Researcher: The target is acetoacetate decarboxylase: MASSKASMPHQNAPTTQVEFGDQKVDVPKDGYYDRYRMNPNLDEVARDPAVGPDIELFRKIPKRLVDSRVGQVYAPNFYYRTRSVQLVYLRPLARLQPKLPSPLEPITALPSYGLAALTIYSYLICDNDPYNEVSVAIIVRHPGKESHSTTQLLSSIWNRTFYGYVLALPVDTEIARVRGVYGYQLPKWLASIKLEMDDGHGIDAEITATDGTPDLKLEAPYQL

The starting design is a 63-residue minibinder: MERLSDYFDDIDFDDVLFVWVTDDKPMYQFFRRRGRIQKMHNKRKTSFFFPFALPFAYVRFYR

Structure prediction before any mutation:
Amino acid sequence: MASSKASMPHQNAPTTQVEFGDQKVDVPKDGYYDRYRMNPNLDEVARDPAVGPDIELFRKIPKRLVDSRVGQVYAPNFYYRTRSVQLVYLRPLARLQPKLPSPLEPITALPSYGLAALTIYSYLICDNDPYNEVSVAIIVRHPGKESHSTTQLLSSIWNRTFYGYVLALPVDTEIARVRGVYGYQLPKWLASIKLEMDDGHGIDAEITATDGTPDLKLEAPYQL
Amino acid sequence: MERLSDYFDDIDFDDVLFVWVTDDKPMYQFFRRRGRIQKMHNKRKTSFFFPFALPFAYVRFYR
Repeated sequence: MASSKASMPHQNAPTTQVEFGDQKVDVPKDGYYDRYRMNPNLDEVARDPAVGPDIELFRKIPKRLVDSRVGQVYAPNFYYRTRSVQLVYLRPLARLQPKLPSPLEPITALPSYGLAALTIYSYLICDNDPYNEVSVAIIVRHPGKESHSTTQLLSSIWNRTFYGYVLALPVDTEIARVRGVYGYQLPKWLASIKLEMDDGHGIDAEITATDGTPDLKLEAPYQL
Repeated sequence: MERLSDYFDDIDFDDVLFVWVTDDKPMYQFFRRRGRIQKMHNKRKTSFFFPFALPFAYVRFYR
């Protein structure tokens, strides 16, 4: 099986209808969702040449049924190949604080400034079938830690780990939207999301709103 | 009907502290009881530094 492009193709590919809670959604026929319903046979997945040798990570992680508002669902979600770009940027605390529910607090990066994150994901092979996702989040203090915000920031930078409160989470497939909204009460909506990454050309992302109008364009040089 | 531009002011490249890029990596996601609080862990080989060394992203929103 050759590798496929992110978010392609939606047109003309055979689909089958699946249910999630009271929602009915079309998914690719014989795709991962149709075949496995989130509980894959990893020996079969390992035979997919697009997955590669990293399958062994997933053999160590048990799938378990967990409760959700729509009944039990398998967790965690496995993403066998991904691409992503994450921007972490400054924002005035006055702009961040009103968007957080109590008792969440934004991390303080500079006096009067916190951090937000814009992340664009391309899930090339995963349990939900291929899709793209954008996350807009506010970086928050770790809820279980008593350390000062400066210490938490330095630790987050060293470990490359942040905790974000998600404000927006658009996706480009209905199955991803439905599972996120009805299964986990995430703020997902359907958008067109393209992410292209090329060593010689850089990073180019385009998001189109549900009504077909342009929403966001990201262009970044990427040569390392 | 929602738009990303409803959640952002424009991102000035001078405000970008980090850019992480991941290419062809595995990932898994637990959905935890905290719902909208998500752990963001970046296992990149390539380090980006604070503003003095950034290759800058340009982000444009359409209204």

Where does it sit?

Modeller: Its strands pair with target strands around Asn77 to Leu90, Phe162 to Val166, and Asp215 to Glu219, while its N-terminal loop covers a hydrophobic patch including target Val134, Val136 and Trp189. Structures and outcomes alike are computed rather than measured, with each change in binding reflecting how a structure prediction rates that variant's interface.

Researcher: What happens with Phe18Asp, Pro26Glu and Phe56Leu in the binder?

Modeller: The variant ranks worse, so the start remains the working design. Binder Phe18 lies against target Val88 and Ile157, Pro26 against target Asp54, Leu57 and Phe58, and Phe56 makes only glancing contact. The variant cannot be placed reliably, so its contacts are unknown. Putting acids on two largely hydrophobic patches is a plausible cause.

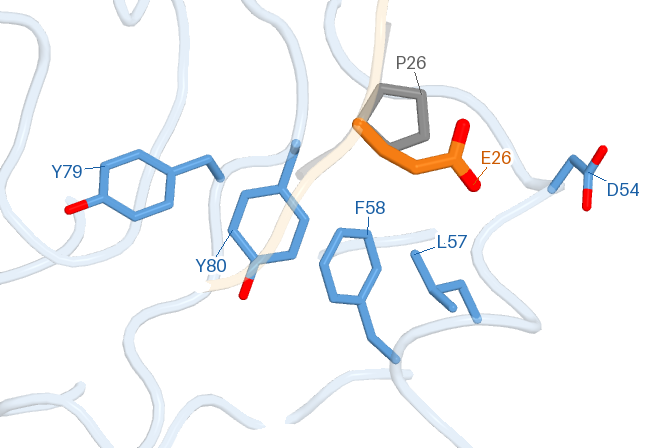
Pro26Glu beside target Asp54, Leu57 and Phe58, with the old side chain gray, the new one orange and target residues blue. These views use one predicted model apiece and draw its polar contacts as dashes; some don't hold up in repeat predictions, and the text doesn't count them.

Researcher: And Tyr7Leu, Tyr28Leu and Arg60Lys?

Modeller: Predicted affinity holds level, and they are not kept. Leu7 trades target Ala168 and Trp189 for Val136, while Leu28 trades target Leu57 and Pro76 for Phe58. Lys60 retains the backbone bond to target Lys217. The new hydrophobic contacts may offset those lost.

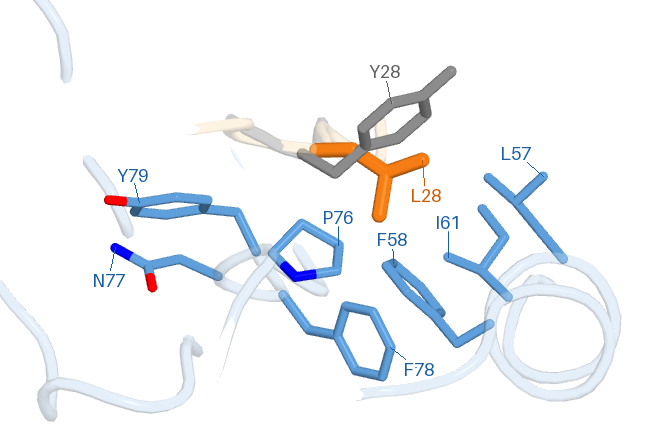
Tyr28Leu among target Leu57, Phe58, Ile61, Pro76 and Phe78.

Researcher: What about Trp20Phe with Asp23Lys?

Modeller: This pair is predicted to bind better and enters the working design. Phe20 meets target Gln86, Val88 and Phe162 as tryptophan does, so the smaller ring seems sufficient. Lys23 exchanges a salt bridge to target Arg83 for one to Asp199 and rests against target Arg83 and Met197. Its longer reach may help, though neither substitution is tested alone.

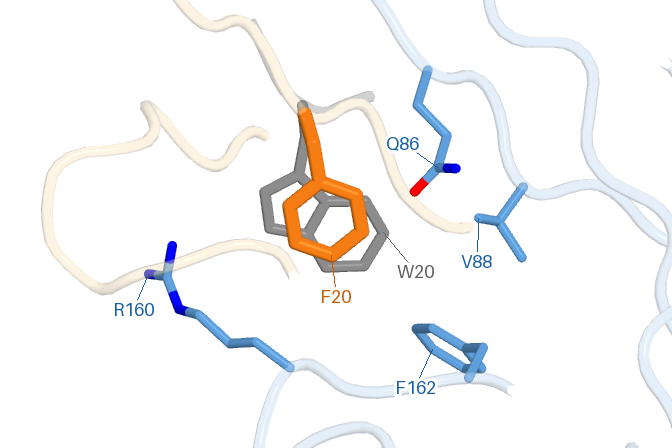
Trp20Phe with target Gln86, Val88, Arg160 and Phe162.

Researcher: How do Met27Lys, Lys39Glu and Tyr58Lys fare?

Modeller: They rank about the same as the working design, which stays. Lys27 remains against target Tyr79 and Tyr123, adding a hydrogen bond to the latter. Glu39 still meets target Thr161 and Tyr163, and Lys58 keeps only the backbone bond to target Glu219. Preserved strand pairing may explain the tolerance.

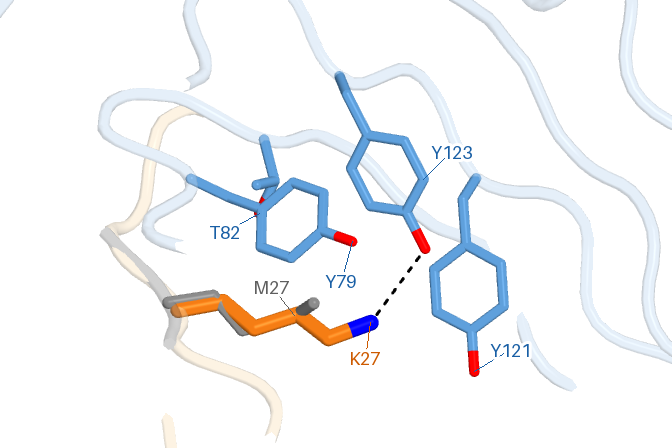
Met27Lys near target Tyr79 and Tyr123.

Researcher: Then Gln29Lys, Arg32Gln and Arg33Ala?

Modeller: Predicted binding is essentially unchanged, so none is adopted. Lys29 gains a salt bridge to target Glu133, a hydrogen bond to Tyr123 and contact with Tyr79, while binder positions 32 and 33 hardly engage the target either way. The contacts do not explain why no gain follows.

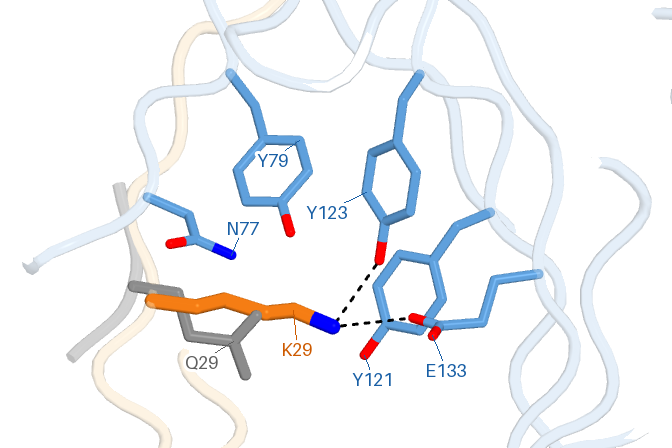
Gln29Lys with target Tyr79, Tyr123 and Glu133.

Researcher: What do Pro26Asn and Phe56Glu do?

Modeller: The ranking stays about level, and both are set aside. Asn26 only grazes target Asp54, giving up Leu57 and Phe58, and binder Asp24 and Lys25 lose their backbone bonds to target Thr82. Glu56 still meets target Pro221. Gains elsewhere, including a hydrogen bond from binder Gln38 to target Ser135, may compensate.

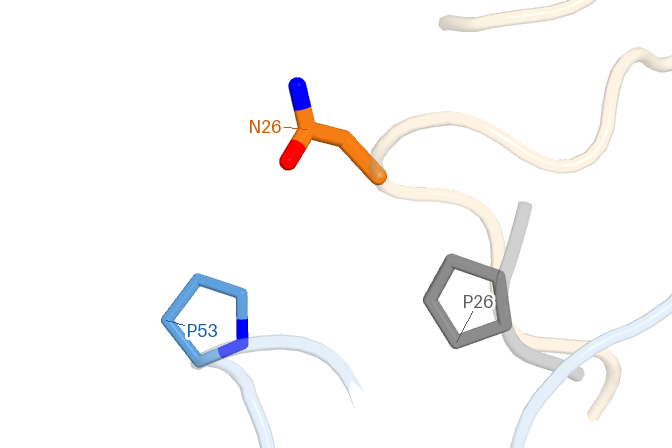
Pro26Asn near target Pro53, with the old binder superimposed on the new pose.

Researcher: Suppose two hydroxyls go, through Tyr7Phe and Tyr62Phe?

Modeller: Predicted affinity is much the same, so the tyrosines stay. Phe7 keeps target Leu167 and Ala168 but loses Trp189. Phe62 adds contact with target Leu216 but loses the backbone bond to Asp215. Neither hydroxyl appears essential.

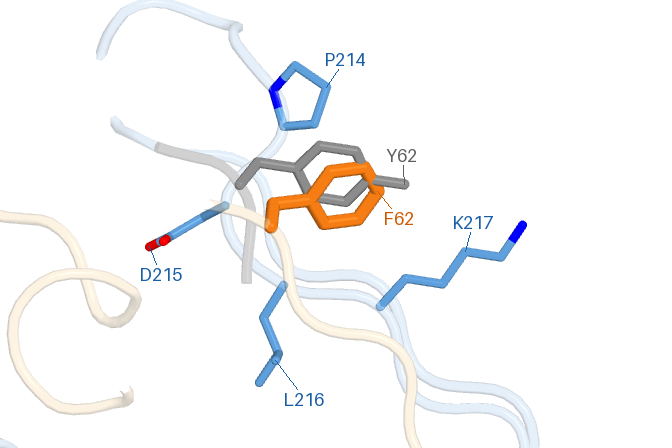
Tyr62Phe alongside target Pro214 to Lys217.

Researcher: How about Asp9Tyr, Arg34Trp and Arg60Glu?

Modeller: This step ranks on a par with the working design and is not retained. Tyr9 loses a backbone hydrogen bond to target Arg91, while Trp34 reaches target Pro143 from a previously unengaged position. Glu60 still pairs with target Lys217 despite the charge reversal, as suits a backbone interaction.

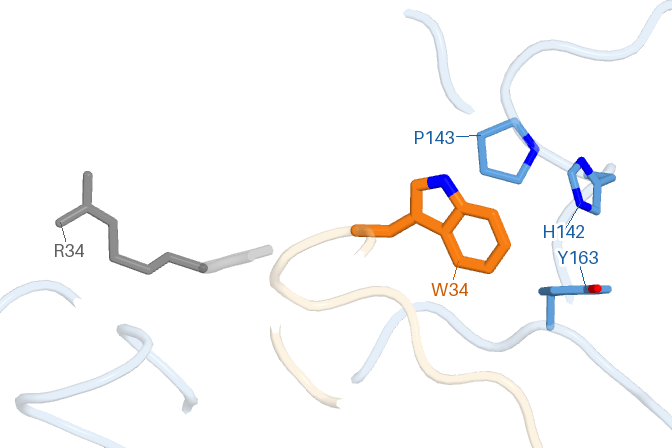
Arg34Trp near target His142, Pro143 and Tyr163, with the old binder overlaid on the new pose.

Researcher: And Glu2Gln, Leu17Met and Arg60Asn?

Modeller: They are predicted to bind about equally well and are left out. Gln2 keeps its backbone bond to target Trp189, as Asn60 does to target Lys217. Met17 covers target Leu90 and Leu115 just as leucine does, suggesting that either hydrophobic chain has enough reach.

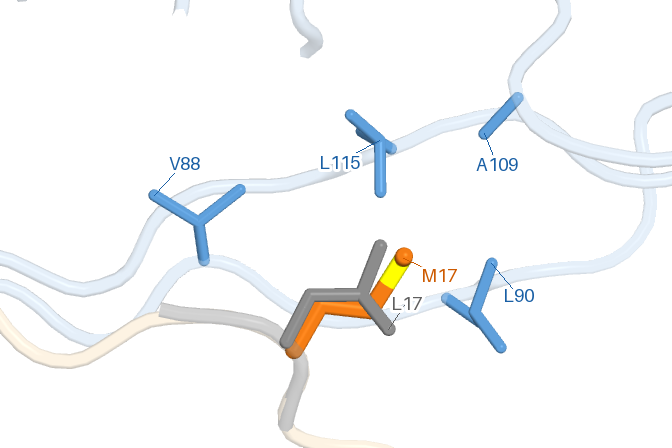
Leu17Met among target Val88, Leu90 and Leu115.

Researcher: What comes of Arg3Tyr, Ser5Asn and Val16Leu?

Modeller: There is no clear shift in predicted affinity, and the working design stands. Tyr3 replaces the salt bridge to target Asp211 with a hydrogen bond and drops those to Thr213 and Pro214. Asn5 holds target Asp215 by its backbone alone, and position 16 moves from target Tyr89 to Leu87. The lost polar bonds may be worth little where water competes for them.

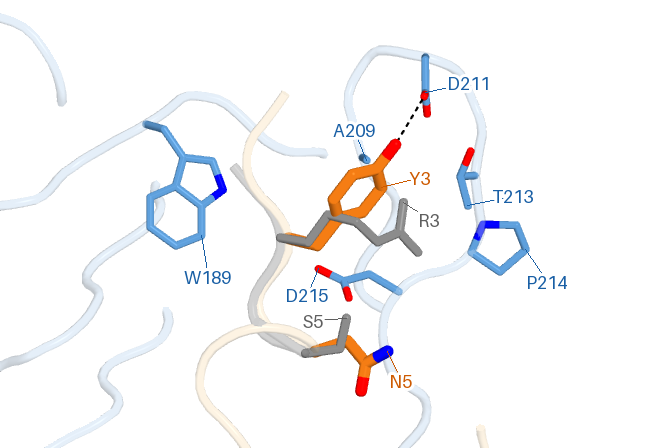
Arg3Tyr and Ser5Asn with target Asp211, Thr213, Pro214 and Asp215.

Researcher: What of Arg34Val, Thr46Tyr and Phe56Gln?

Modeller: The variant ranks about the same and is not carried forward. Position 34 stays unengaged, Tyr46 loses a backbone bond to target Arg160, and Gln56 merely brushes target Pro221, where phenylalanine sits more closely. These positions look peripheral.

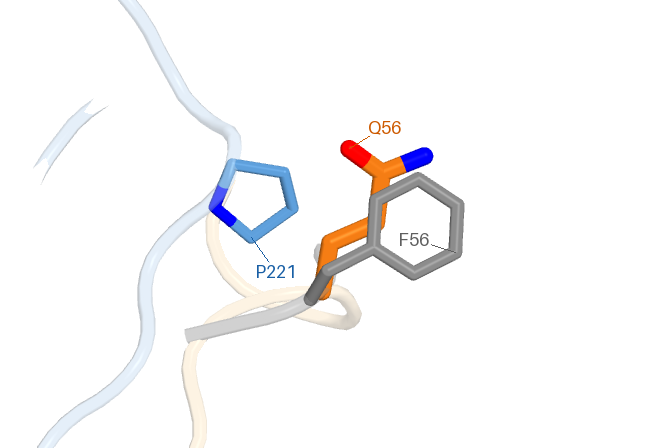
Phe56Gln beside target Pro221.

Researcher: And Leu4Ile, Leu54Trp and Phe56Leu?

Modeller: Predicted binding holds steady, and none is kept. Ile4 retains target Val134, Pro170 and Trp189 but loses Ile207 and Leu216. Binder Trp54 finds no lasting partner, and Leu56 leaves target Pro221. Since Phe56Leu is tolerated here, the first step's decline more likely comes from Phe18Asp, Pro26Glu or both.

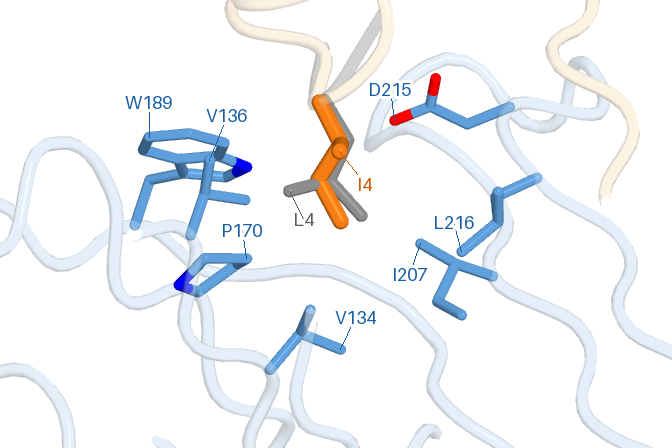
Leu4Ile among target Val134, Pro170, Trp189, Ile207 and Leu216.

Researcher: How do Phe8Ile, Phe48Leu and Val59Leu compare?

Modeller: Predicted affinity rises, and all three join the working design. Ile8 keeps target Val136 but leaves Tyr89, and Leu48 largely withdraws from target Arg160. Leu59 retains target Leu218 and exchanges Leu216 for Leu87. Binder Asp9 also gains a salt bridge to target Arg91 in place of a backbone bond. A better aliphatic fit is plausible, but the credit cannot be divided.

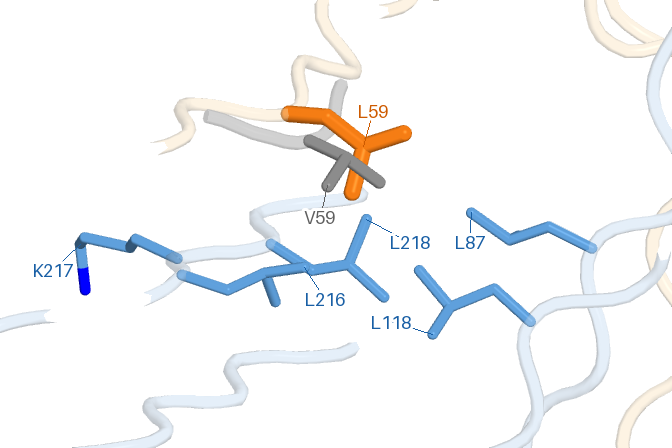
Val59Leu with target Leu87, Leu216 and Leu218.

Researcher: What about Arg3Lys, Met40Phe and Phe49Tyr?

Modeller: This variant ranks better and becomes the working design. Met40 meets only target Phe162, whereas Phe40 also reaches target Gln86, Ala137 and Ile139. Lys3 gives up the bonds to target Asp211 and Thr213, Tyr49 stays against target Tyr222, and binder Lys45 gains a salt bridge to target Asp54. Fuller hydrophobic coverage by Phe40 is a reasonable inference, though no variant isolates it.

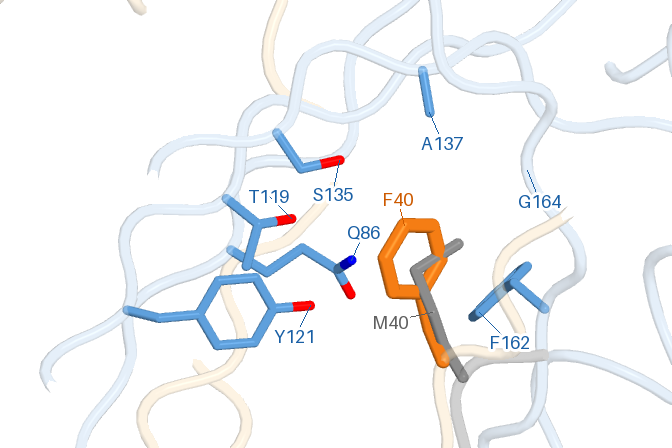
Met40Phe among target Gln86, Ala137 and Phe162.

Researcher: And Leu17Val, Val21Leu and Gln38Ile?

Modeller: Predicted affinity falls, so these are discarded. The shorter Val17 no longer reaches target Leu115, which both leucine and methionine do. Ile38 cannot make glutamine's hydrogen bond to target Ser135. Leu21 adds target Val85 and Leu224, but binder Lys23 loses target Met197, perhaps through crowding. Any of the three could contribute.

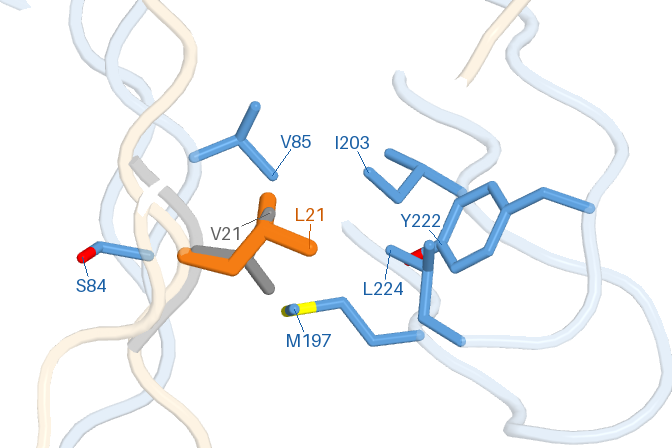
Val21Leu with target Val85, Met197, Ile203 and Leu224.

Researcher: Which design is best overall?

Modeller: The one carrying Arg3Lys, Phe8Ile, Trp20Phe, Asp23Lys, Met40Phe, Phe48Leu, Phe49Tyr and Val59Leu. It ranks far better than the start, and its interface is predicted with confidence. Its sequence is: MEKLSDYIDDIDFDDVLFVFVTKDKPMYQFFRRRGRIQKFHNKRKTSLYFPFALPFAYLRFYR

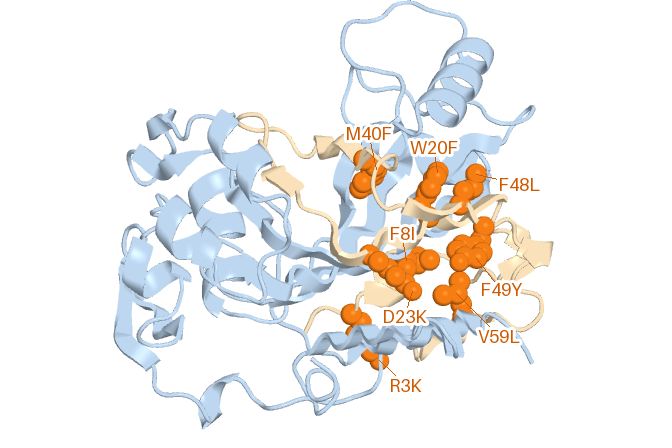
The whole final complex, with the target pale blue, the binder pale orange and side chains that differ from the start as orange spheres.

Researcher: So what does this target want from a binder?

Modeller: The predictions favor extensive backbone pairing, through binder positions 17 to 29, 36 to 42 and 58 to 62, supported by well-fitted hydrophobic side chains. In the binder, that means aliphatic residues at 4, 8, 21 and 59, leucine or methionine at 17, and phenylalanines at 18, 20 and 40 gathered around target Phe162. The favored design also matches polar partners: binder Lys23 with target Asp199, Asp24 with target Arg81 and Arg83, Asp9 with target Arg91 and Arg95, and Gln38 with target Ser135. Binder positions 34, 56 and 60 accept varied chemistry.

Because the substitutions come in groups, the cautions are tentative. The predictions favor avoiding acids at binder positions 18 and 26, and avoiding the combination of a shorter side chain at 17, a larger one at 21 and a nonpolar one at 38.